# Exploring substitutions in a minibinder for ribosomal protein bL17

The target was large ribosomal subunit protein bL17, from Bacteria candidate phyla.

Target sequence: MRHRKRKVTLDRTAAGRRSLLRNLAVSVILYEKVRTTDARARAIRPIVERLVTLGRSNDLATRRRLLAYLPVKNATKKVIEVLGPRYRDRKGGYLRITKLGQRPGDGASEVQIEFVV

Starting binder: MKQGKREKYDVIRRFLEGELSEAEMDRELKRVFDKYPELEYAKYSSDEIAAVLDGKEEELDRLMAQ

Folding the sequences together gives this model.
């Protein structure tokens, strides 16, 4: 697994900063298990769970809303065709956050955020 | 108005504007979630989801003003 990407974030462009949380959400949807900081996982978990809940609906208005939130075609397709149907009978709680410890460099709490089975 | 969401959006906005590094954003978000544990169960409107996922400072400012 990666990674020693310690200082890249200090050099992020404005576009890179704008996409940080969206790219995390996309990674969680596509890979279903992602390591990130505790703070970022907690920030994005309710948003990703809401997107999965929207993907349980199969009408045009809901699909348009998903594309507006997440203009990444393969992630939107996965929400509608895979994750929505998988969690159709579950009332929330699709994601779990597991603590992995603190990073030595900046001391941030690292976690794994993953879809529950 | 939920003060916890307002503080969360303020941290994100400061990061987007370049006032905070990634590490500083992580520390500030942790403080917000520790102060407002109810945020882990908060429900988000369509506008709030879009503002966070699009990463637009102006949209976050608008939500904080409401």
């Amino acid at each position: 697994m990666r990674h020693r990407k310690r200082k890249v974030t200090l050099d992020r462009t404005a576009a890179g900063r704008r996409s940080l949380l969206r790219n995390l959400a996309v990674s969680v949807i596509l890979y279903e298990k992602v390591r990130t900081t505790d703070a970022r996982a907690r920030a994005i978990r309710p948003i990703v769970e809401r997107l999965v809940t929207l993907g349980r609906s199969n009408d045009l208005a809901t699909r348009r809303r998903l594309l507006a939130y997440l203009p990444v075609k393969n992630a939107t397709k996965k929400v509608i065709e895979v994750l929505g149907p998988r969690y159709r009978d579950r009332k929330g709680g699709y994601l779990r956050i597991t603590k992995l410890g603190q990073r030595p460099g900046d001391g941030a709490s690292e976690v794994q955020i993953e879809f529950v089975v | 108005m939920k003060q916890g969401k307002r503080e969360k959006y303020d941290v994100i906005r400061r990061f987007l504007e370049g006032e905070l590094s990634e590490a500083e954003m992580d520390r500030e978000l942790k403080r917000v979630f520790d102060k407002y544990p109810e945020l882990e169960y908060a429900k988000y409107s369509s506008d709030e989801i879009a503002a966070v996922l699009d990463g637009k400072e102006e949209e976050l400012d608008r939500l904080m003003a409401q």

All structures and changes in binding described here were computed predictions, and none was checked by experiment.

## E17->L

The first candidate, E17->L in the binder's first helix, ranked better than the starting design and became the parent. Both glutamate and leucine only grazed the target's R17, so the contacts did not explain the gain.

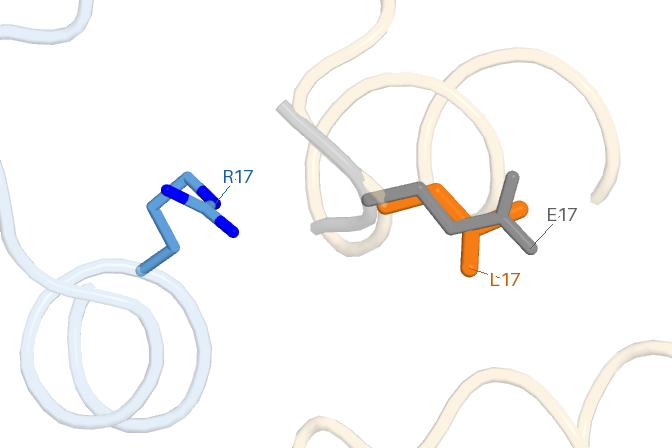
E17->L beside target R17, with the old side chain in gray, the new one in orange and the target in blue. In every panel, a dashed line is a polar contact in that particular model; the description keeps to bonds found in a majority of the models.

## L16->Q

Next door, L16->Q left predicted binding about the same and was not kept. Glutamine preserved the backbone hydrogen bond to target R17 and still rested against R18, though it no longer packed against R17. Elsewhere, binder I49 picked up target I47. A bond made through the backbone can survive a change of side chain, which may account for the tolerance.

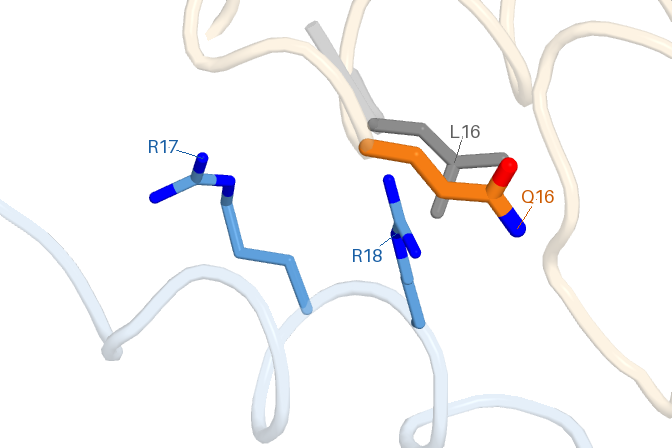
L16->Q with target R17 and R18.

## D26->N

With D26->N in helix 2, the candidate ranked far worse and was dropped. The parent's aspartate lay against target T37 and R40, hydrogen-bonding to the first and forming a salt bridge with the second. The asparagine version could not be placed reliably on the target. Since the two side chains are nearly the same size, the missing negative charge was the likely cause.

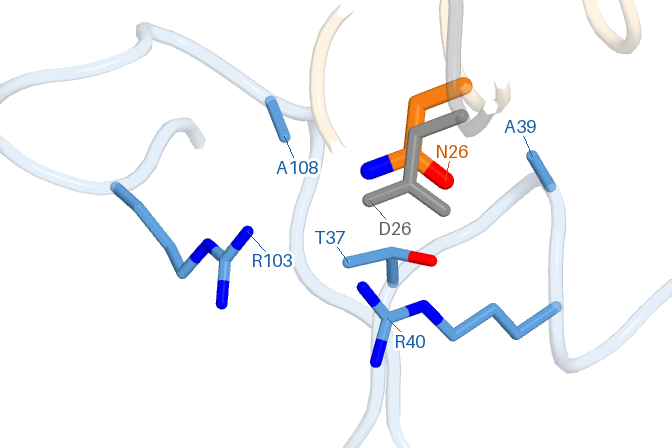
D26->N overlaid on the parent's pose, near target T37, R40 and R103.

## S46->D and E59->L

The pair S46->D and E59->L outperformed the parent in silico, and both were carried forward. In helix 4, serine had hydrogen-bonded to target R65 and Y69. Aspartate kept a hydrogen bond to Y69, packed against it and added a salt bridge to target R50. Position 59, in helix 5, made no lasting target contact in either form. The new charge pair plausibly helped, but this candidate could not separate the two substitutions.

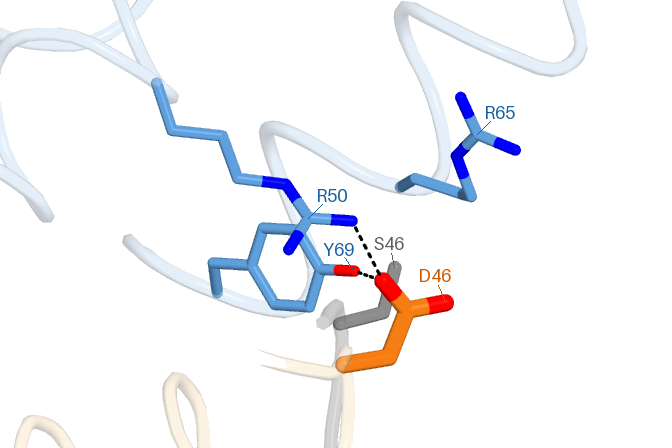
S46->D among target R50, R65 and Y69.

## G18->Y, D26->Q and I49->V

Combining G18->Y, D26->Q and I49->V made predicted binding far weaker, so the parent stayed. Before the change, loop residue G18 skimmed target R17, D26 held target T37 and R40, and I49 nestled against target I47, R50 and Y69. Afterward, no trustworthy bound arrangement emerged. Neutralizing position 26 again was a natural suspect, although the bulky tyrosine or shorter valine could also have contributed.

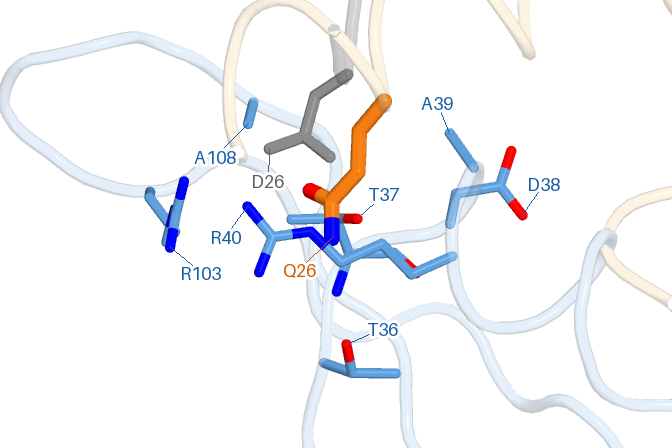
D26->Q superimposed on the parent's pose, near target T37, D38 and R40.

## L16->N and D46->I

The candidate carrying L16->N and D46->I ranked about level with the parent and was not adopted. Asparagine, like glutamine before it, retained the backbone bond to target R17. Isoleucine gave up the salt bridge to target R50 and the hydrogen bond to Y69, instead packing against L54, R65 and Y69. Among other adjustments, binder K8 engaged target A43 and binder V52 left target L21. Nonpolar contact at position 46 may have made up for the lost polar bonds.

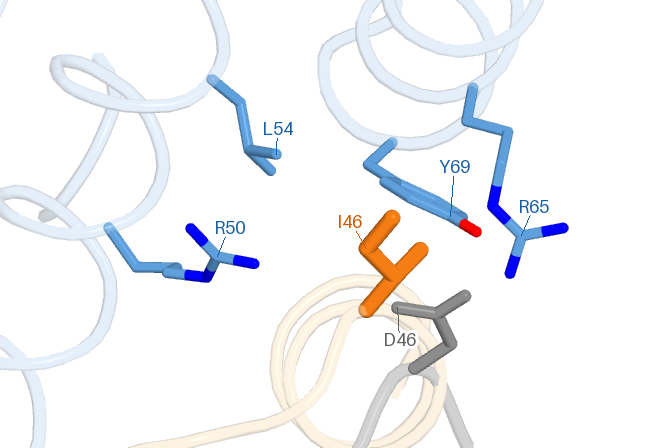
D46->I with target R50, L54, R65 and Y69.

## E22->Y

In helix 2, E22->Y underperformed by a wide margin in silico and was discarded. Glutamate had formed salt bridges with target R12 and R40, whereas tyrosine simply leaned on target L20. Binder M25 and L29 also lost their respective contacts with target R40 and A39. A neutral ring seemed a poor replacement for an acid between arginines.

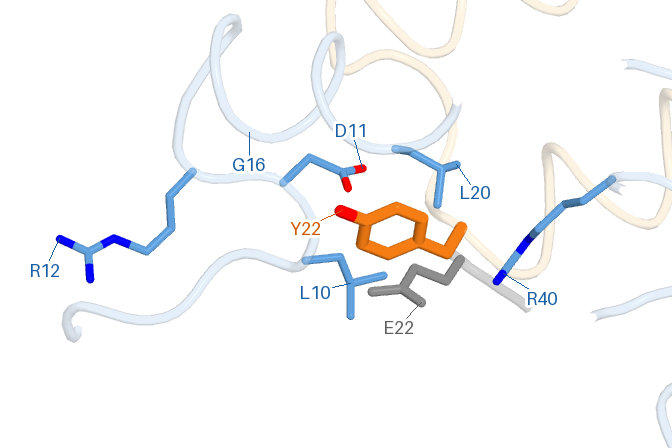
E22->Y near target R12, L20 and R40.

## Y9->F, K56->R and E58->D

Predicted binding was stronger with Y9->F, K56->R and E58->D, and all three entered the parent. None of the new residues, located in helix 1, a loop and helix 5 respectively, touched the target consistently. Of the old ones, only K56 had brushed target R18.

Elsewhere, binder K8 gained contact with target A43 and binder F33 with target A39, while binder L16 stopped packing against R17 and binder D34 lost its salt bridge to R42. The benefit may have been indirect, and no single substitution could be credited.

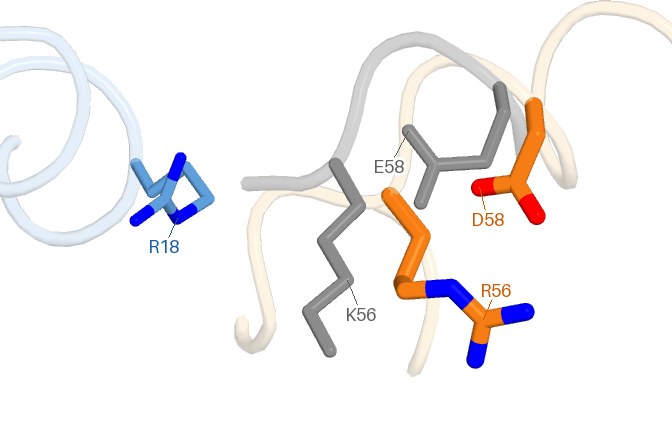
K56->R and E58->D, with target R18.

## D61->E

D61->E made no appreciable difference to the ranking, and the parent was retained. Neither acid had a stable contact with the target from this spot in helix 5, although binder E40 gained some packing against target R42. Lengthening a side chain away from the interface while keeping its charge apparently mattered little.

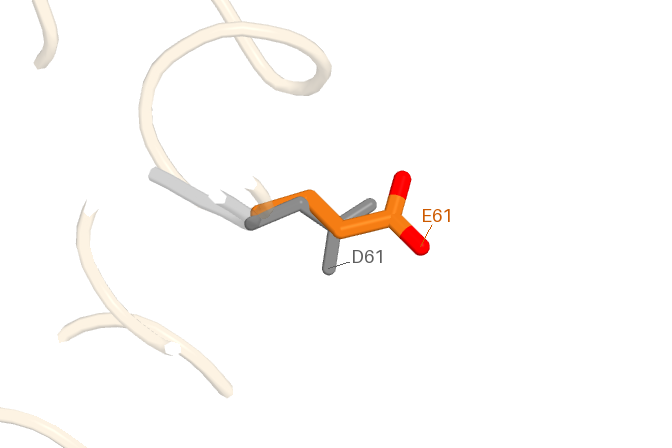
D61->E, with no target residue near enough to show.

## Y44->M

The loop substitution Y44->M ranked better and gave the next parent. Tyrosine had rested on target P46, while methionine reached both P46 and I47. Its flexible, nonpolar chain probably fitted this hydrophobic patch more closely than a rigid ring could. Binder D34 also recovered its salt bridge to target R42, although binder K8 let go of target A43 and binder D26 lost packing against target R40.

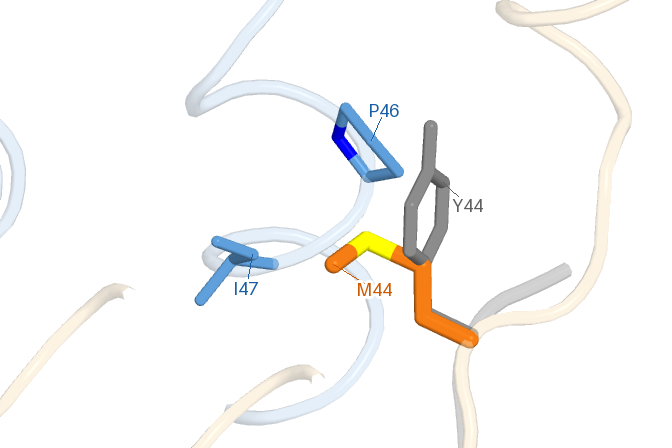
Y44->M beside target P46 and I47.

## L17->E and D58->E

Two reversions, L17->E and D58->E, together ranked far worse and were rejected. Binder L17 had made only glancing contact with target R17, and D58 had no persistent partner, yet the candidate yielded no dependable pose. The direction agreed with the earlier gain from leucine at 17, but the contacts offered no explanation, and either reversion could have contributed.

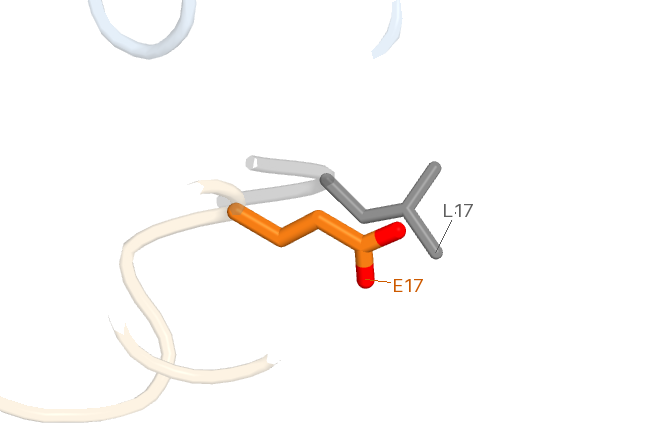
L17->E, with no target residue within drawing range.

## E22->Q

E22->Q left predicted binding much weaker, so the glutamate stayed. Glutamine managed a hydrogen bond to target R40 in place of the salt bridges to R12 and R40, and binder L29 came away from target A39. With both a bulky ring and a similarly sized amide faring badly here, negative charge looked like the essential feature.

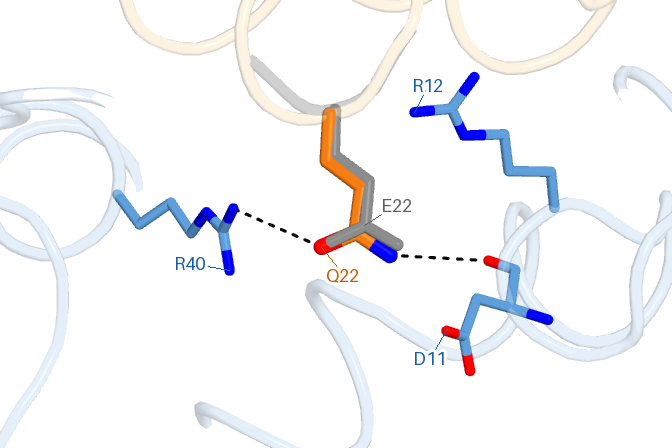
E22->Q with target D11, R12 and R40.

## D46->S

On its own, the reversion D46->S ranked far worse and was set aside. In this parent, aspartate formed salt bridges with target R50 and R65 and lay against L66. Serine offered only a hydrogen bond to R65. The binder shifted, and its E40 lost a salt bridge to target R45. Given that isoleucine had been tolerated in an earlier pair, the site seemed to need either charge pairing or substantial packing, and serine supplied neither.

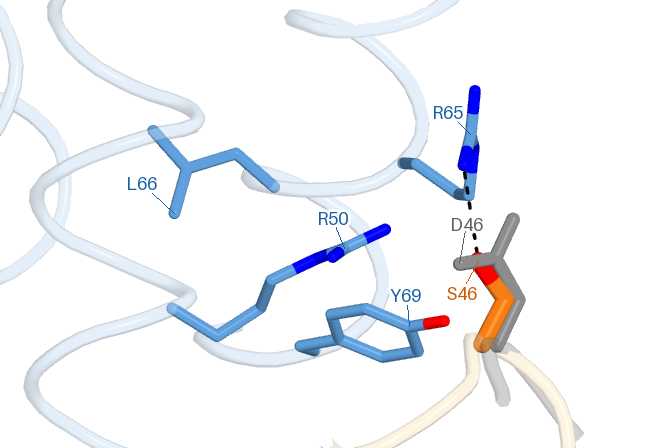
D46->S among target R50, R65, L66 and Y69.

## F15->W and M44->Y

Together, F15->W and M44->Y greatly underperformed the parent in silico, and neither was kept. In helix 1, tryptophan retained phenylalanine's contacts with target R17 and L20 and added L21, while tyrosine at 44 lost target I47. The pose moved: binder L16 lost its hold on target R17 and R18, and binder D26 came close to the like-charged target D38. The larger ring may have displaced the binder, but undoing the helpful methionine was another possible cause.

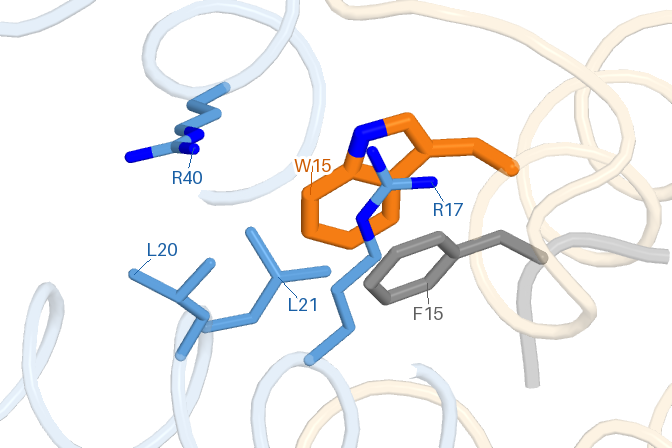
F15->W with target R17, L20, L21 and R40.

## F15->A

Predicted binding was far weaker after F15->A, and the parent stood. Phenylalanine had packed against target R17 and L20 while its backbone hydrogen-bonded to R17. Alanine lost all of this and merely skirted target S19 and L21. A methyl group was probably too small to keep this part of helix 1 seated.

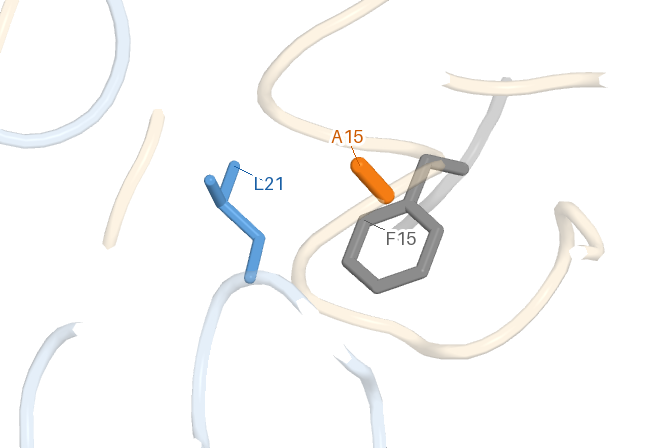
F15->A near target L21, with the parent laid onto the new pose.

## I12->M, F15->Y and E40->D

The candidate with I12->M, F15->Y and E40->D ranked far worse and went no further. Methionine preserved isoleucine's contact with target L21. Tyrosine held on to target R17 but lost L20. In helix 3, aspartate kept the salt bridge to target R42 but not the one to R45, and binder L29 also parted from target A39. The shorter acid or the polar hydroxyl near a leucine could each have hurt, but neither was tested alone.

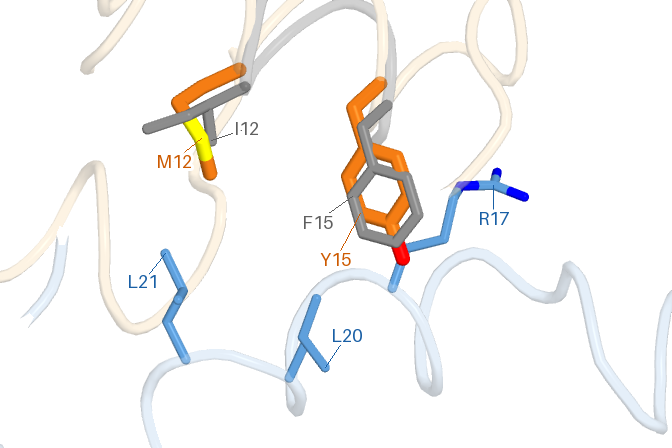
F15->Y and I12->M beside target R17, L20 and L21.

## F33->Y

F33->Y, in helix 2, sharply weakened predicted binding and was not retained. Both rings sat against target R42 and A43. Tyrosine gained a hydrogen bond to the backbone of A43, but the bond from the binder's backbone to R42 disappeared. The hydroxyl may have been awkward to accommodate, though this modest exchange did not fully explain so large a drop.

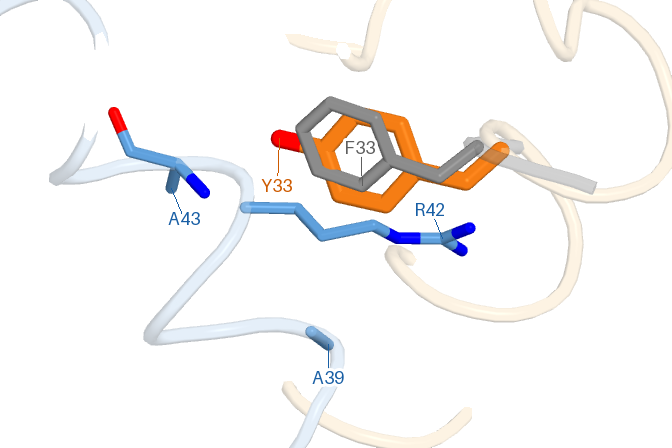
F33->Y with target A39, R42 and A43.

## K30->P

K30->P ranked roughly even with the parent, which remained in place. Lysine had only fringe contacts with target D38, A39 and S109, whereas proline settled against A39. Binder D26 gained a salt bridge to target R103 but also approached the negatively charged D106, and binder L16 lost contact with target R18. Proline often strains a helix, so any cost to helix 2 was presumably small or offset.

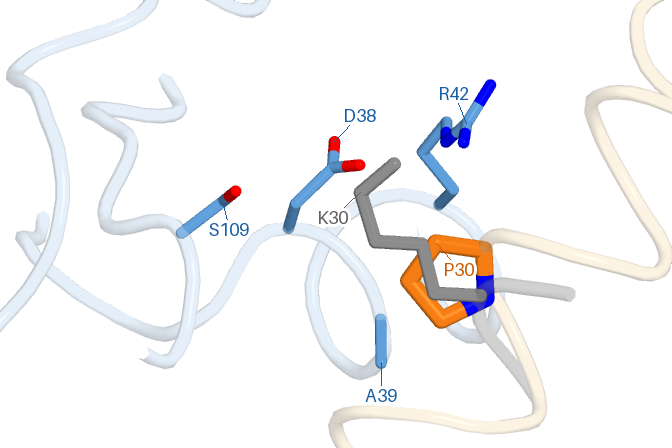
K30->P near target D38, A39, R42 and S109.

## F15->L

With F15->L, predicted binding was essentially unchanged, and phenylalanine was kept. Leucine lost the packing against target R17 and L20 but, unlike alanine, preserved the backbone hydrogen bond to R17. A moderately large hydrophobic side chain may have been enough to position the backbone. That bond alone was no guarantee, since the tryptophan and tyrosine candidates had also kept it.

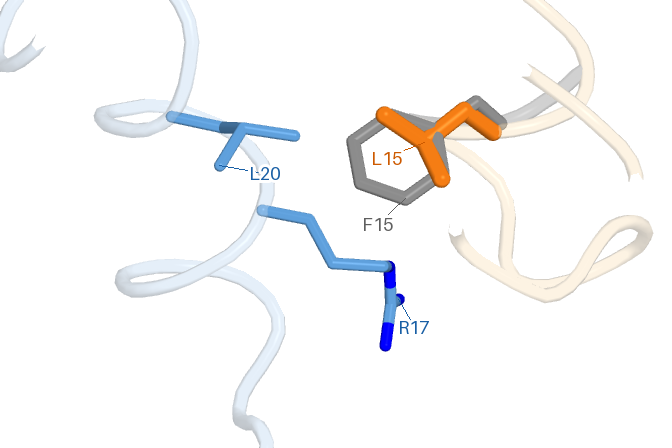
F15->L beside target R17 and L20.

## The final design

The best design overall was the parent established by Y44->M. It carried Y9->F, E17->L, Y44->M, S46->D, K56->R, E58->D and E59->L, ranked far better than the start and had a confidently predicted interface.

Final binder: MKQGKREKFDVIRRFLLGELSEAEMDRELKRVFDKYPELEYAKMSDDEIAAVLDGREDLLDRLMAQ

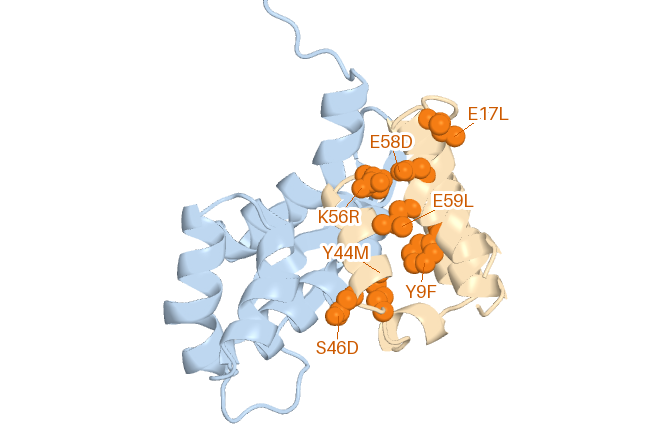
The final complex, with the target in pale blue, the binder in pale orange and side chains that differ from the start as orange spheres.

## What this target wants from a binder

The predictions favored acids placed to meet the target's arginines: binder E22 at R12 and R40, and binder D26 at R40 and T37. Even their closest neutral counterparts ranked far worse. Aspartate also suited binder position 46, facing target R50 and R65, though isoleucine appeared to be a workable alternative. Binder E40 bridged target R42 and R45, but its role was never isolated.

Around these charges, the predictions favored well-fitted hydrophobic side chains: phenylalanine or leucine at binder position 15 near target R17, phenylalanine at 33 against target R42 and A43, and methionine at 44 over target P46 and I47. Binder I12, M25, L29, I49, A50, V52 and L53 completed the modelled packing. Positions 16, 30 and 61 tolerated the changes tried, and leucine was preferred to glutamate at 17 for reasons the contacts did not reveal.

The changes to avoid, according to the predictions, were neutralizing binder positions 22 or 26, shrinking 15 to alanine or 46 to serine, and adding a hydroxyl at 33. Tryptophan and tyrosine at 15 also looked risky, although both were tried only alongside other substitutions.